# Mutating a minibinder against the thermosome

The target was the thermosome of Thermoplasma acidophilum.

Target sequence: MNGIIVDKEKVHPGMPDVVKDAKIALLDAPLEIKKPEFDTNLRIEDPSMIQKFLAQEENMLREMVDKIKSVGANVVITQKGIDDMAQHYLSRAGIYAVRRVKKSDMDKLAKATGASIVSTIDEISSSDLGTAERVEQVKVGEDYMTFVTGSKNHHHHHH

Starting binder: DEEELEEFIRIERDGNEIILRFPNGEIKLRFKKEDEELIKIIRKALNRAARYLARRARKEEDESEEERRERIFYRMKRFAKFLAEKFNLEIEIE

In silico complex, binder last:
Amino acid sequence: MNGIIVDKEKVHPGMPDVVKDAKIALLDAPLEIKKPEFDTNLRIEDPSMIQKFLAQEENMLREMVDKIKSVGANVVITQKGIDDMAQHYLSRAGIYAVRRVKKSDMDKLAKATGASIVSTIDEISSSDLGTAERVEQVKVGEDYMTFVTGSKNHHHHHH
Amino acid sequence: DEEELEEFIRIERDGNEIILRFPNGEIKLRFKKEDEELIKIIRKALNRAARYLARRARKEEDESEEERRERIFYRMKRFAKFLAEKFNLEIEIE
Repeated sequence: MNGIIVDKEKVHPGMPDVVKDAKIALLDAPLEIKKPEFDTNLRIEDPSMIQKFLAQEENMLREMVDKIKSVGANVVITQKGIDDMAQHYLSRAGIYAVRRVKKSDMDKLAKATGASIVSTIDEISSSDLGTAERVEQVKVGEDYMTFVTGSKNHHHHHH
Repeated sequence: DEEELEEFIRIERDGNEIILRFPNGEIKLRFKKEDEELIKIIRKALNRAARYLARRARKEEDESEEERRERIFYRMKRFAKFLAEKFNLEIEIE
């Protein structure tokens, strides 16, 4: 069997169970927002400030997912966390995602798929993506895991 | 005004607590002392946030009702955490 098993399941039930012809984004970056920086005179009585707060959060997460989608990724594997709203946007985009993947597995995936591990989402490009024939959720005992198969063995130079 | 909120979100006050009840969870904000003015302000902010989110959630065509409720609960949780930190409230999330 030529594949890598990652001991993490897809982060959202609406994500596909199987992705064929996978284009894999490997991230050492969270799909999370930092707490909004509001000054000390934020007035929560003001409806427009509440709406701006909520819209800003949504826009920041949507932009991250849109960037990942724009470079052609249909699988996201990150060492860091994925915010619940980012999980929602990834699921609606048809992107299979797993979070909190350990560094040793990230390194194996980069080598096997040809992906470059990206630490700044805004800088991702299509050339950073790895390839595999199949990425799927599998049940191993009572746990669900991610199985990556048909990735290229990255032992030679071409391009 | 109350139409969309009462469908699946209830925001109640019980003494020094504001309780947000959802079909899939509950958020409690506990004030350290009874500050009627602050409790009223926080409750009003929570109601406004809930209304805003309920309105936006209805615009997504491919979303299931359960997905919509999860998204709204998540967004209210983040806003409640922000308020709890900003105003030094105790927060409990089920």

All structures and binding effects described here were predicted computationally rather than measured in a laboratory.

## R75->L

Basically, R75->L pushed predicted binding upward. In binder helix 3, arginine had formed salt bridges with target E57 and E58, contacted L54 and M85, and hydrogen-bonded to the L54 backbone. Leucine simply lay against the glutamates, while binder R71 took over the bridge to E58. A compact hydrophobe may have fitted better here. This mutant became the reference, the design on which further mutations were built.

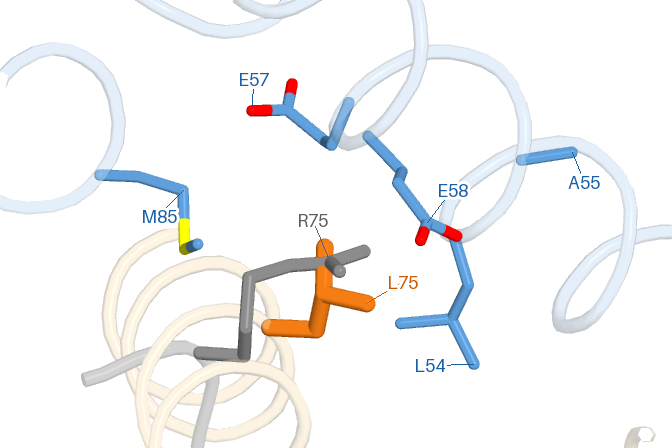
R75->L beside target L54, E57, E58 and M85, with the old side chain gray, the new one orange and target residues blue. Throughout, dashed lines are the polar contacts of just the one model drawn; the description keeps to bonds found in a majority of the models.

## R78->M

The predicted affinity conferred by R78->M trailed that of the reference. This helix 3 arginine had touched target I33 and paired with E57. Methionine still touched E57 but gave up I33 and the salt bridge, suggesting that charge mattered here.

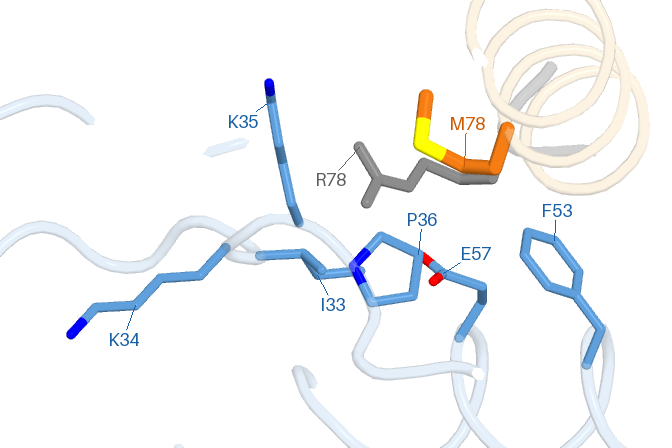
R78->M near target I33 and E57.

## E63->A and L75->K

Our calculations indicated that E63->A with L75->K strongly disfavored complex formation. Binder loop residue E63 had only grazed target R92, and alanine made no lasting contact. Lysine paired with target E58 but left E57, and binder R71 lost its bridge to E58. Restoring charge at position 75 may have been costly, although neither mutation was tried alone.

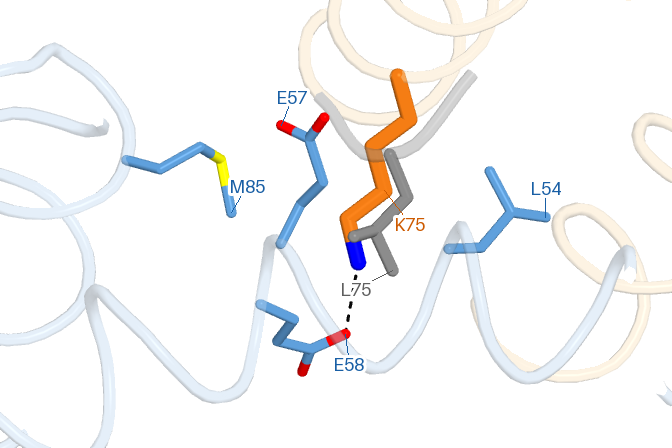
L75->K near target E57 and E58.

## A49->K

Against the target, the A49->K form was predicted to perform far worse than the reference. This helix 2 alanine had lightly touched target I50 and L54. With lysine, no reliable bound arrangement emerged, perhaps because a long, charged side chain could not fit against that hydrophobic surface.

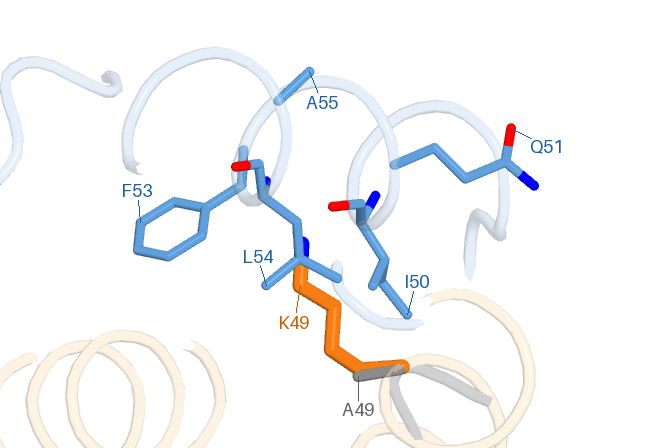
A49->K laid onto the earlier design's pose, near target I50 and L54.

## D62->E and E67->L

The mutant with D62->E and E67->L was predicted to bind about as tightly as the reference. Either acid at binder loop position 62 merely brushed target R92. In helix 3, leucine kept the contact with target H88 but lost the salt bridge to R92, which thus appeared dispensable. Neither mutation was kept.

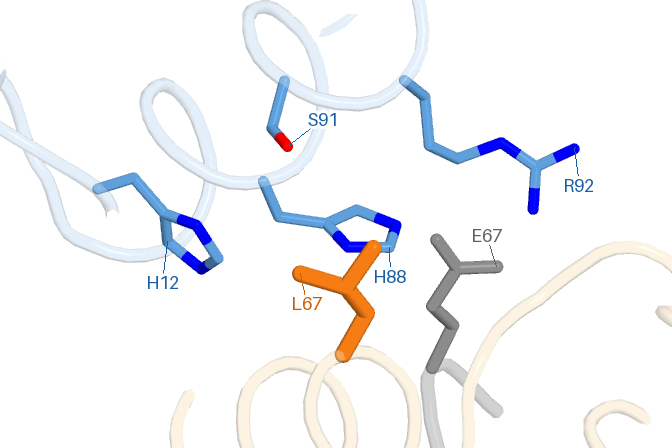
E67->L near target H88 and R92.

## R48->H

Basically, R48->H left predicted binding where it was. The helix 2 arginine had hydrogen-bonded to the backbone of target E45 and rested on P47 and I50. Histidine retained only P47, so the other contacts seemed to contribute little. The reference kept arginine.

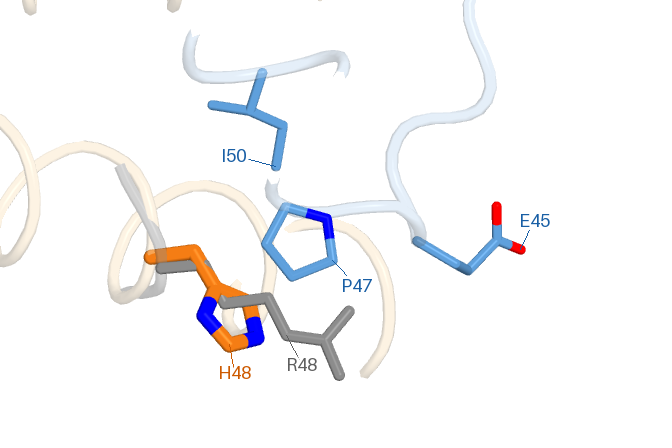
R48->H near target E45, P47 and I50.

## R78->K

The computed affinity of the R78->K mutant fell below that of the reference. Lysine touched target E57 but moved its salt bridge from E57 to D83 and lost I33. Charge alone was apparently insufficient: both lysine and methionine lacked arginine's broad, hydrogen-bonding guanidinium group.

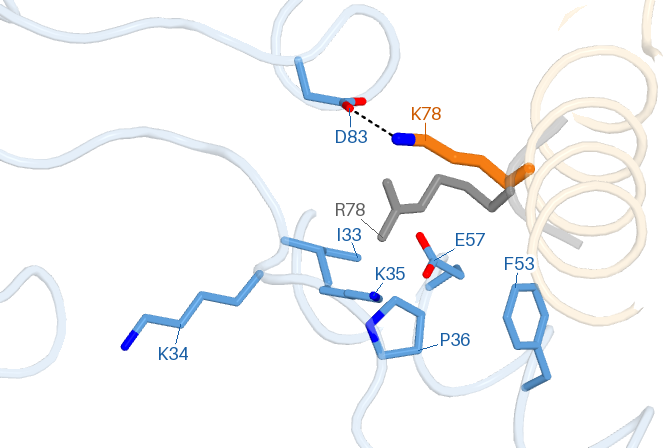
R78->K near target I33, E57 and D83.

## A45->P

Our calculations indicated that A45->P disfavored complex formation. Both residues touched target I44, but binder I41 lost its hold on I44 and E45. Proline cannot donate a backbone hydrogen bond and probably distorted this stretch of helix 2.

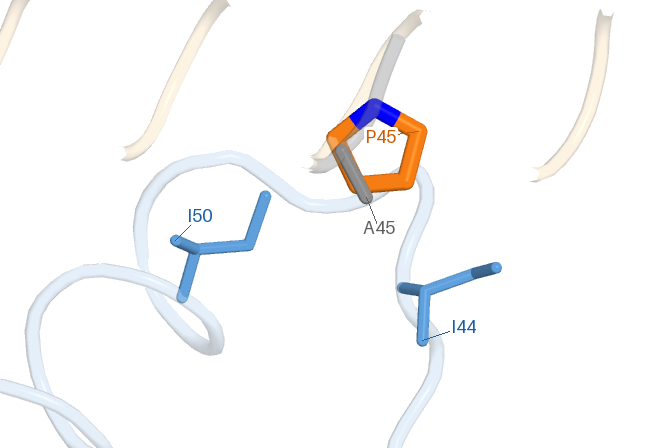
A45->P near target I44 and I50.

## E60->D

The E60->D form was predicted to perform on a par with the reference. This binder loop glutamate had scarcely reached target R62, and the shorter aspartate made no persistent contact, so there was little to lose. The mutation was not retained.

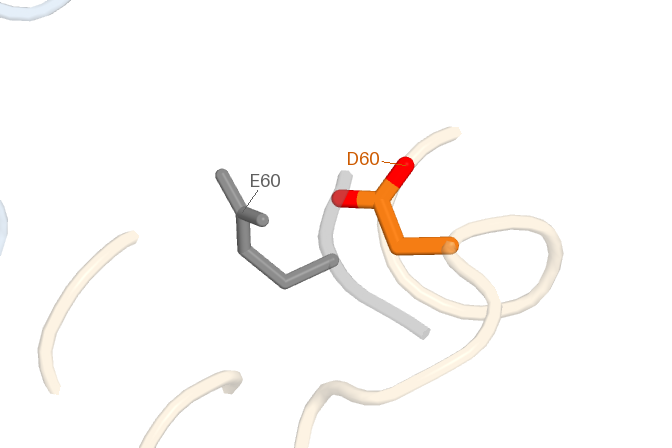
E60->D, with the old binder laid onto the new pose and no target residue close enough to draw.

## I41->N and R71->I

The modelled complex with I41->N and R71->I was about as tight as that of the reference. In helix 2, asparagine only skimmed target I44 and E45, where isoleucine had packed. In helix 3, the new isoleucine kept target M85 but lost the bridge to E58. Binder F79 gained target L54, while binder L83 lost I44. Opposing effects may have cancelled, and neither mutation was kept.

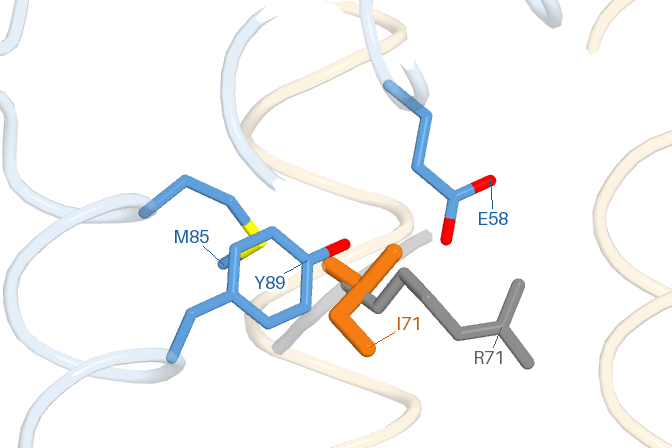
R71->I near target E58, M85 and Y89.

## Y74->L

Basically, Y74->L pushed predicted binding sharply upward. The helix 3 tyrosine had contacted target L61, D83 and M85, with a hydrogen bond to D83. Leucine instead settled against D84, M85 and H88. Binder E63 replaced E67 in pairing with target R92, and binder E70 gained a hydrogen bond to H12. The smaller side chain plausibly let the helix seat better. This mutant became the reference.

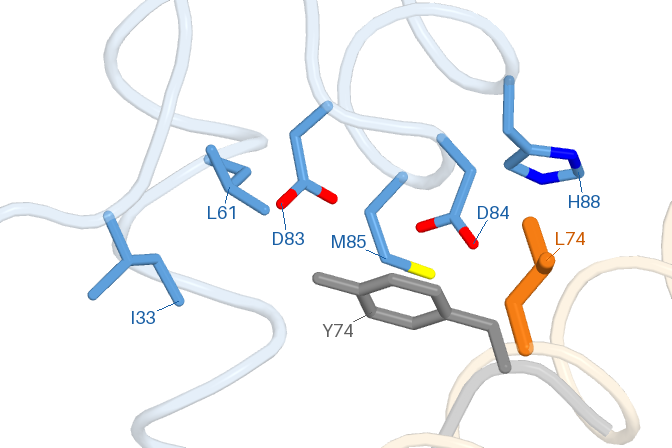
Y74->L near target L61, D83, D84, M85 and H88.

## L74->M and R78->A

The predicted affinity conferred by L74->M with R78->A lagged far behind that of the reference. Methionine kept target D84 and M85 but lost H88. Binder R78 had by now been bridging to target E57, D83 and D84, whereas alanine only touched E57. Leaving that acidic cluster unpaired was a likely cause, consistent with the earlier R78 mutants, but methionine may have shared the cost.

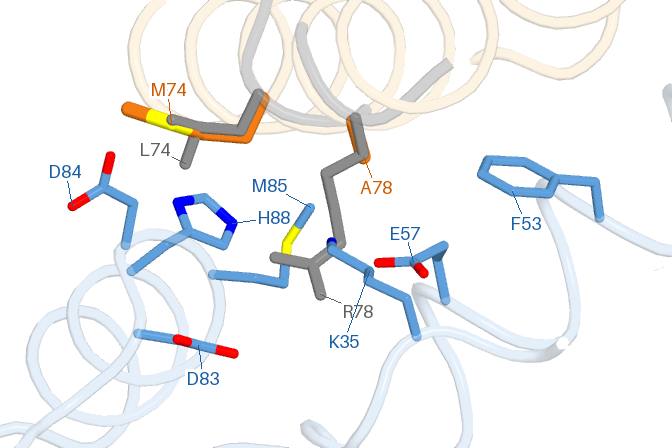
R78->A and L74->M near target E57, D83, D84, M85 and H88.

## I41->L and R71->L

Our calculations indicated that I41->L with R71->L favored complex formation. L41 preserved the contacts with target I44 and E45. Binder R71 had lain on target H88, close to the like charge of R92; leucine removed that charge and nestled against M85, H88 and Y89. Less repulsion and better packing could explain the gain, though the mutations were not separated. Both entered the reference.

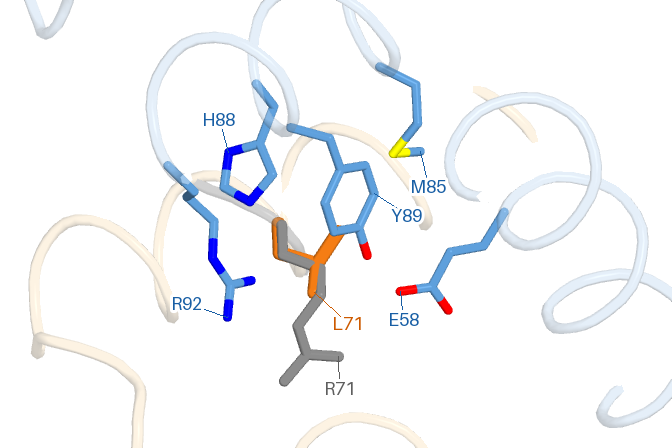
R71->L near target M85, H88, Y89 and R92.

## E67->Y

Against the target, the E67->Y form performed much like the reference in the predictions. Glutamate had rested on target R92. Tyrosine also reached H88 and S91, hydrogen-bonding to the serine's side chain and backbone. The contacts did not explain why this brought no gain, and glutamate stayed.

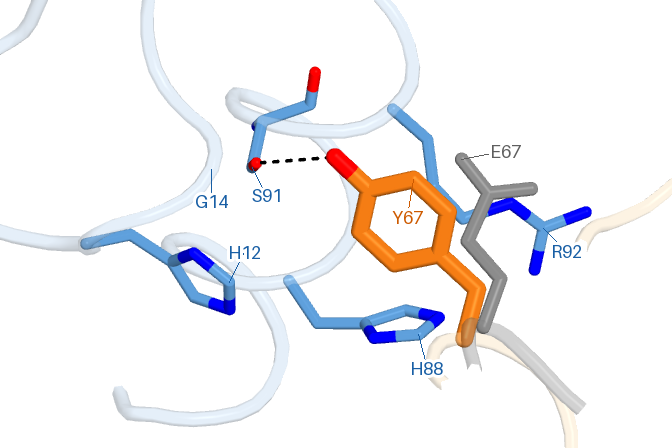
E67->Y near target H88, S91 and R92.

## L74->W and F79->I

The mutant with L74->W and F79->I was predicted to bind much less tightly than the reference. Tryptophan left target D84 and H88 for I33, E57, L61 and D83, keeping M85 and hydrogen-bonding to D83 as tyrosine once had. Isoleucine, also in helix 3, kept target I50 and F53 and added L54. Binder E63 lost its bridge to R92. Bulk at position 74 may again have hindered seating, but losing the F79 ring could also have hurt.

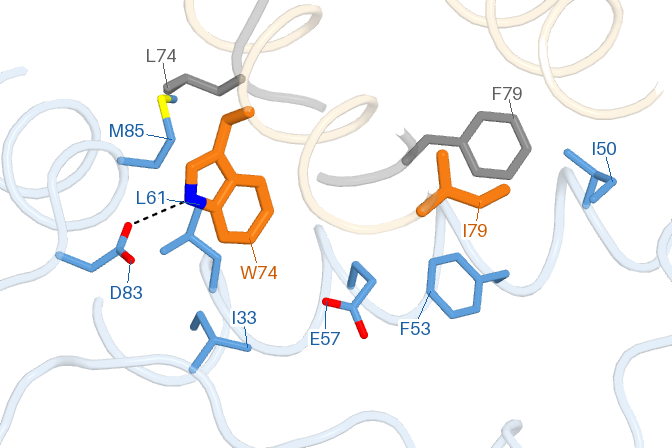
L74->W and F79->I near target I33, I50, F53, L61, D83 and M85.

## R48->M

Basically, R48->M moved predicted binding in neither direction. Methionine lay along target E45, P47 and I50 without arginine's hydrogen bond to the E45 backbone. As with histidine, that bond seemed expendable. The reference was unchanged.

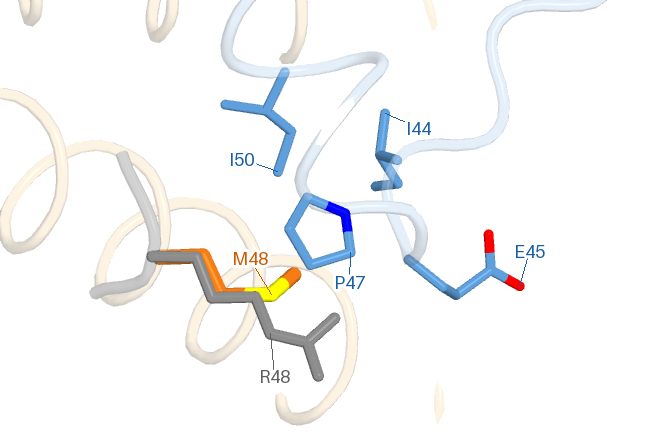
R48->M near target E45, P47 and I50.

## R68->K

The computed affinity with R68->K roughly equalled that of the reference. Neither side chain at this helix 3 position engaged the target consistently, and the charge was conserved. Arginine remained.

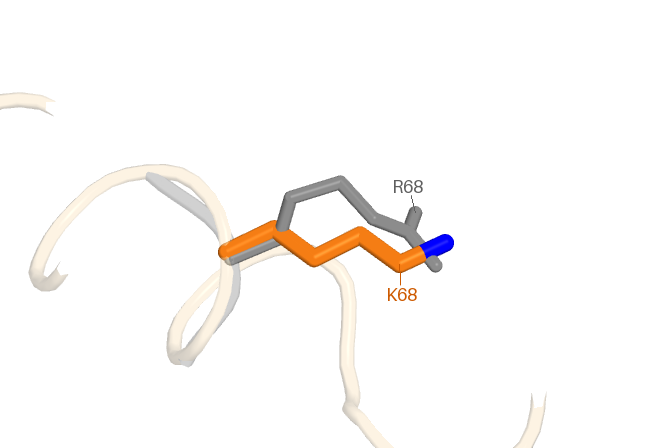
R68->K, with no target residue close enough to draw.

## R56->K

Our calculations indicated that R56->K was neutral toward complex formation. Lysine reproduced the helix 2 arginine's salt bridge with target E58, so either cation seemed adequate. The mutation was not carried forward.

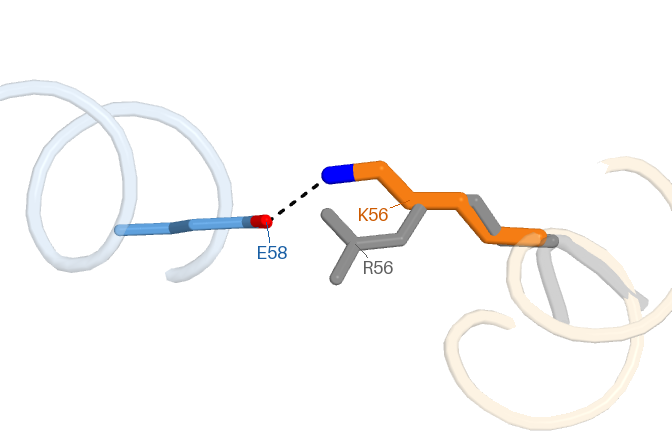
R56->K near target E58.

## The final design

The best design carried I41->L, R71->L, Y74->L and R75->L. It was predicted to bind far better than the starting binder, with a confidently modelled interface.

Final binder: DEEELEEFIRIERDGNEIILRFPNGEIKLRFKKEDEELIKLIRKALNRAARYLARRARKEEDESEEERRELIFLLMKRFAKFLAEKFNLEIEIE

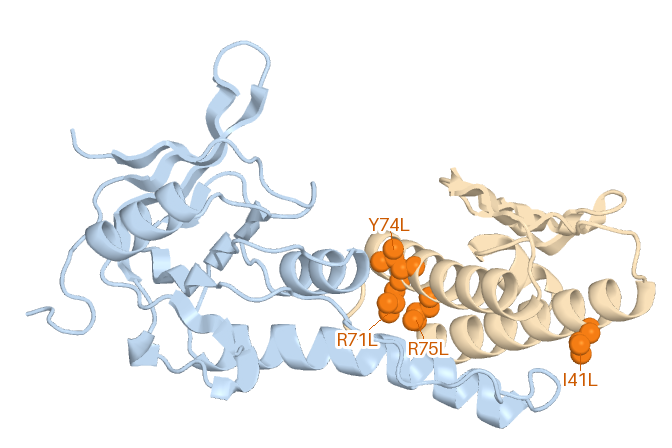
The whole final complex, with the target pale blue, the binder pale orange and side chains differing from the start as orange spheres.

## What the target wanted from a binder

The predictions favored leucines at binder positions 71, 74 and 75, gathered around target M85 and reaching H88, Y89 and E58. The evidence was clearest at 74 and 75, where leucine helped as a lone mutation. Beside them, the predictions favored arginine at 78, facing the target's acidic E57, D83 and D84.

Hydrophobic binder residues covered the other main patch: L41, A45, L83 and F87 met target I44, while F79 and F82 met F53, and Y52 and L53 met L54. Most of these were never varied alone. Binder positions 48, 56, 60, 62, 67 and 68 tolerated the substitutions tried.

The predictions argued against lysine at 49, proline at 45 and replacing R78, and, less directly, against large aromatics at 74 or positive charge at 71 and 75. Extra hydrogen bonds and salt bridges did not by themselves ensure tighter predicted binding.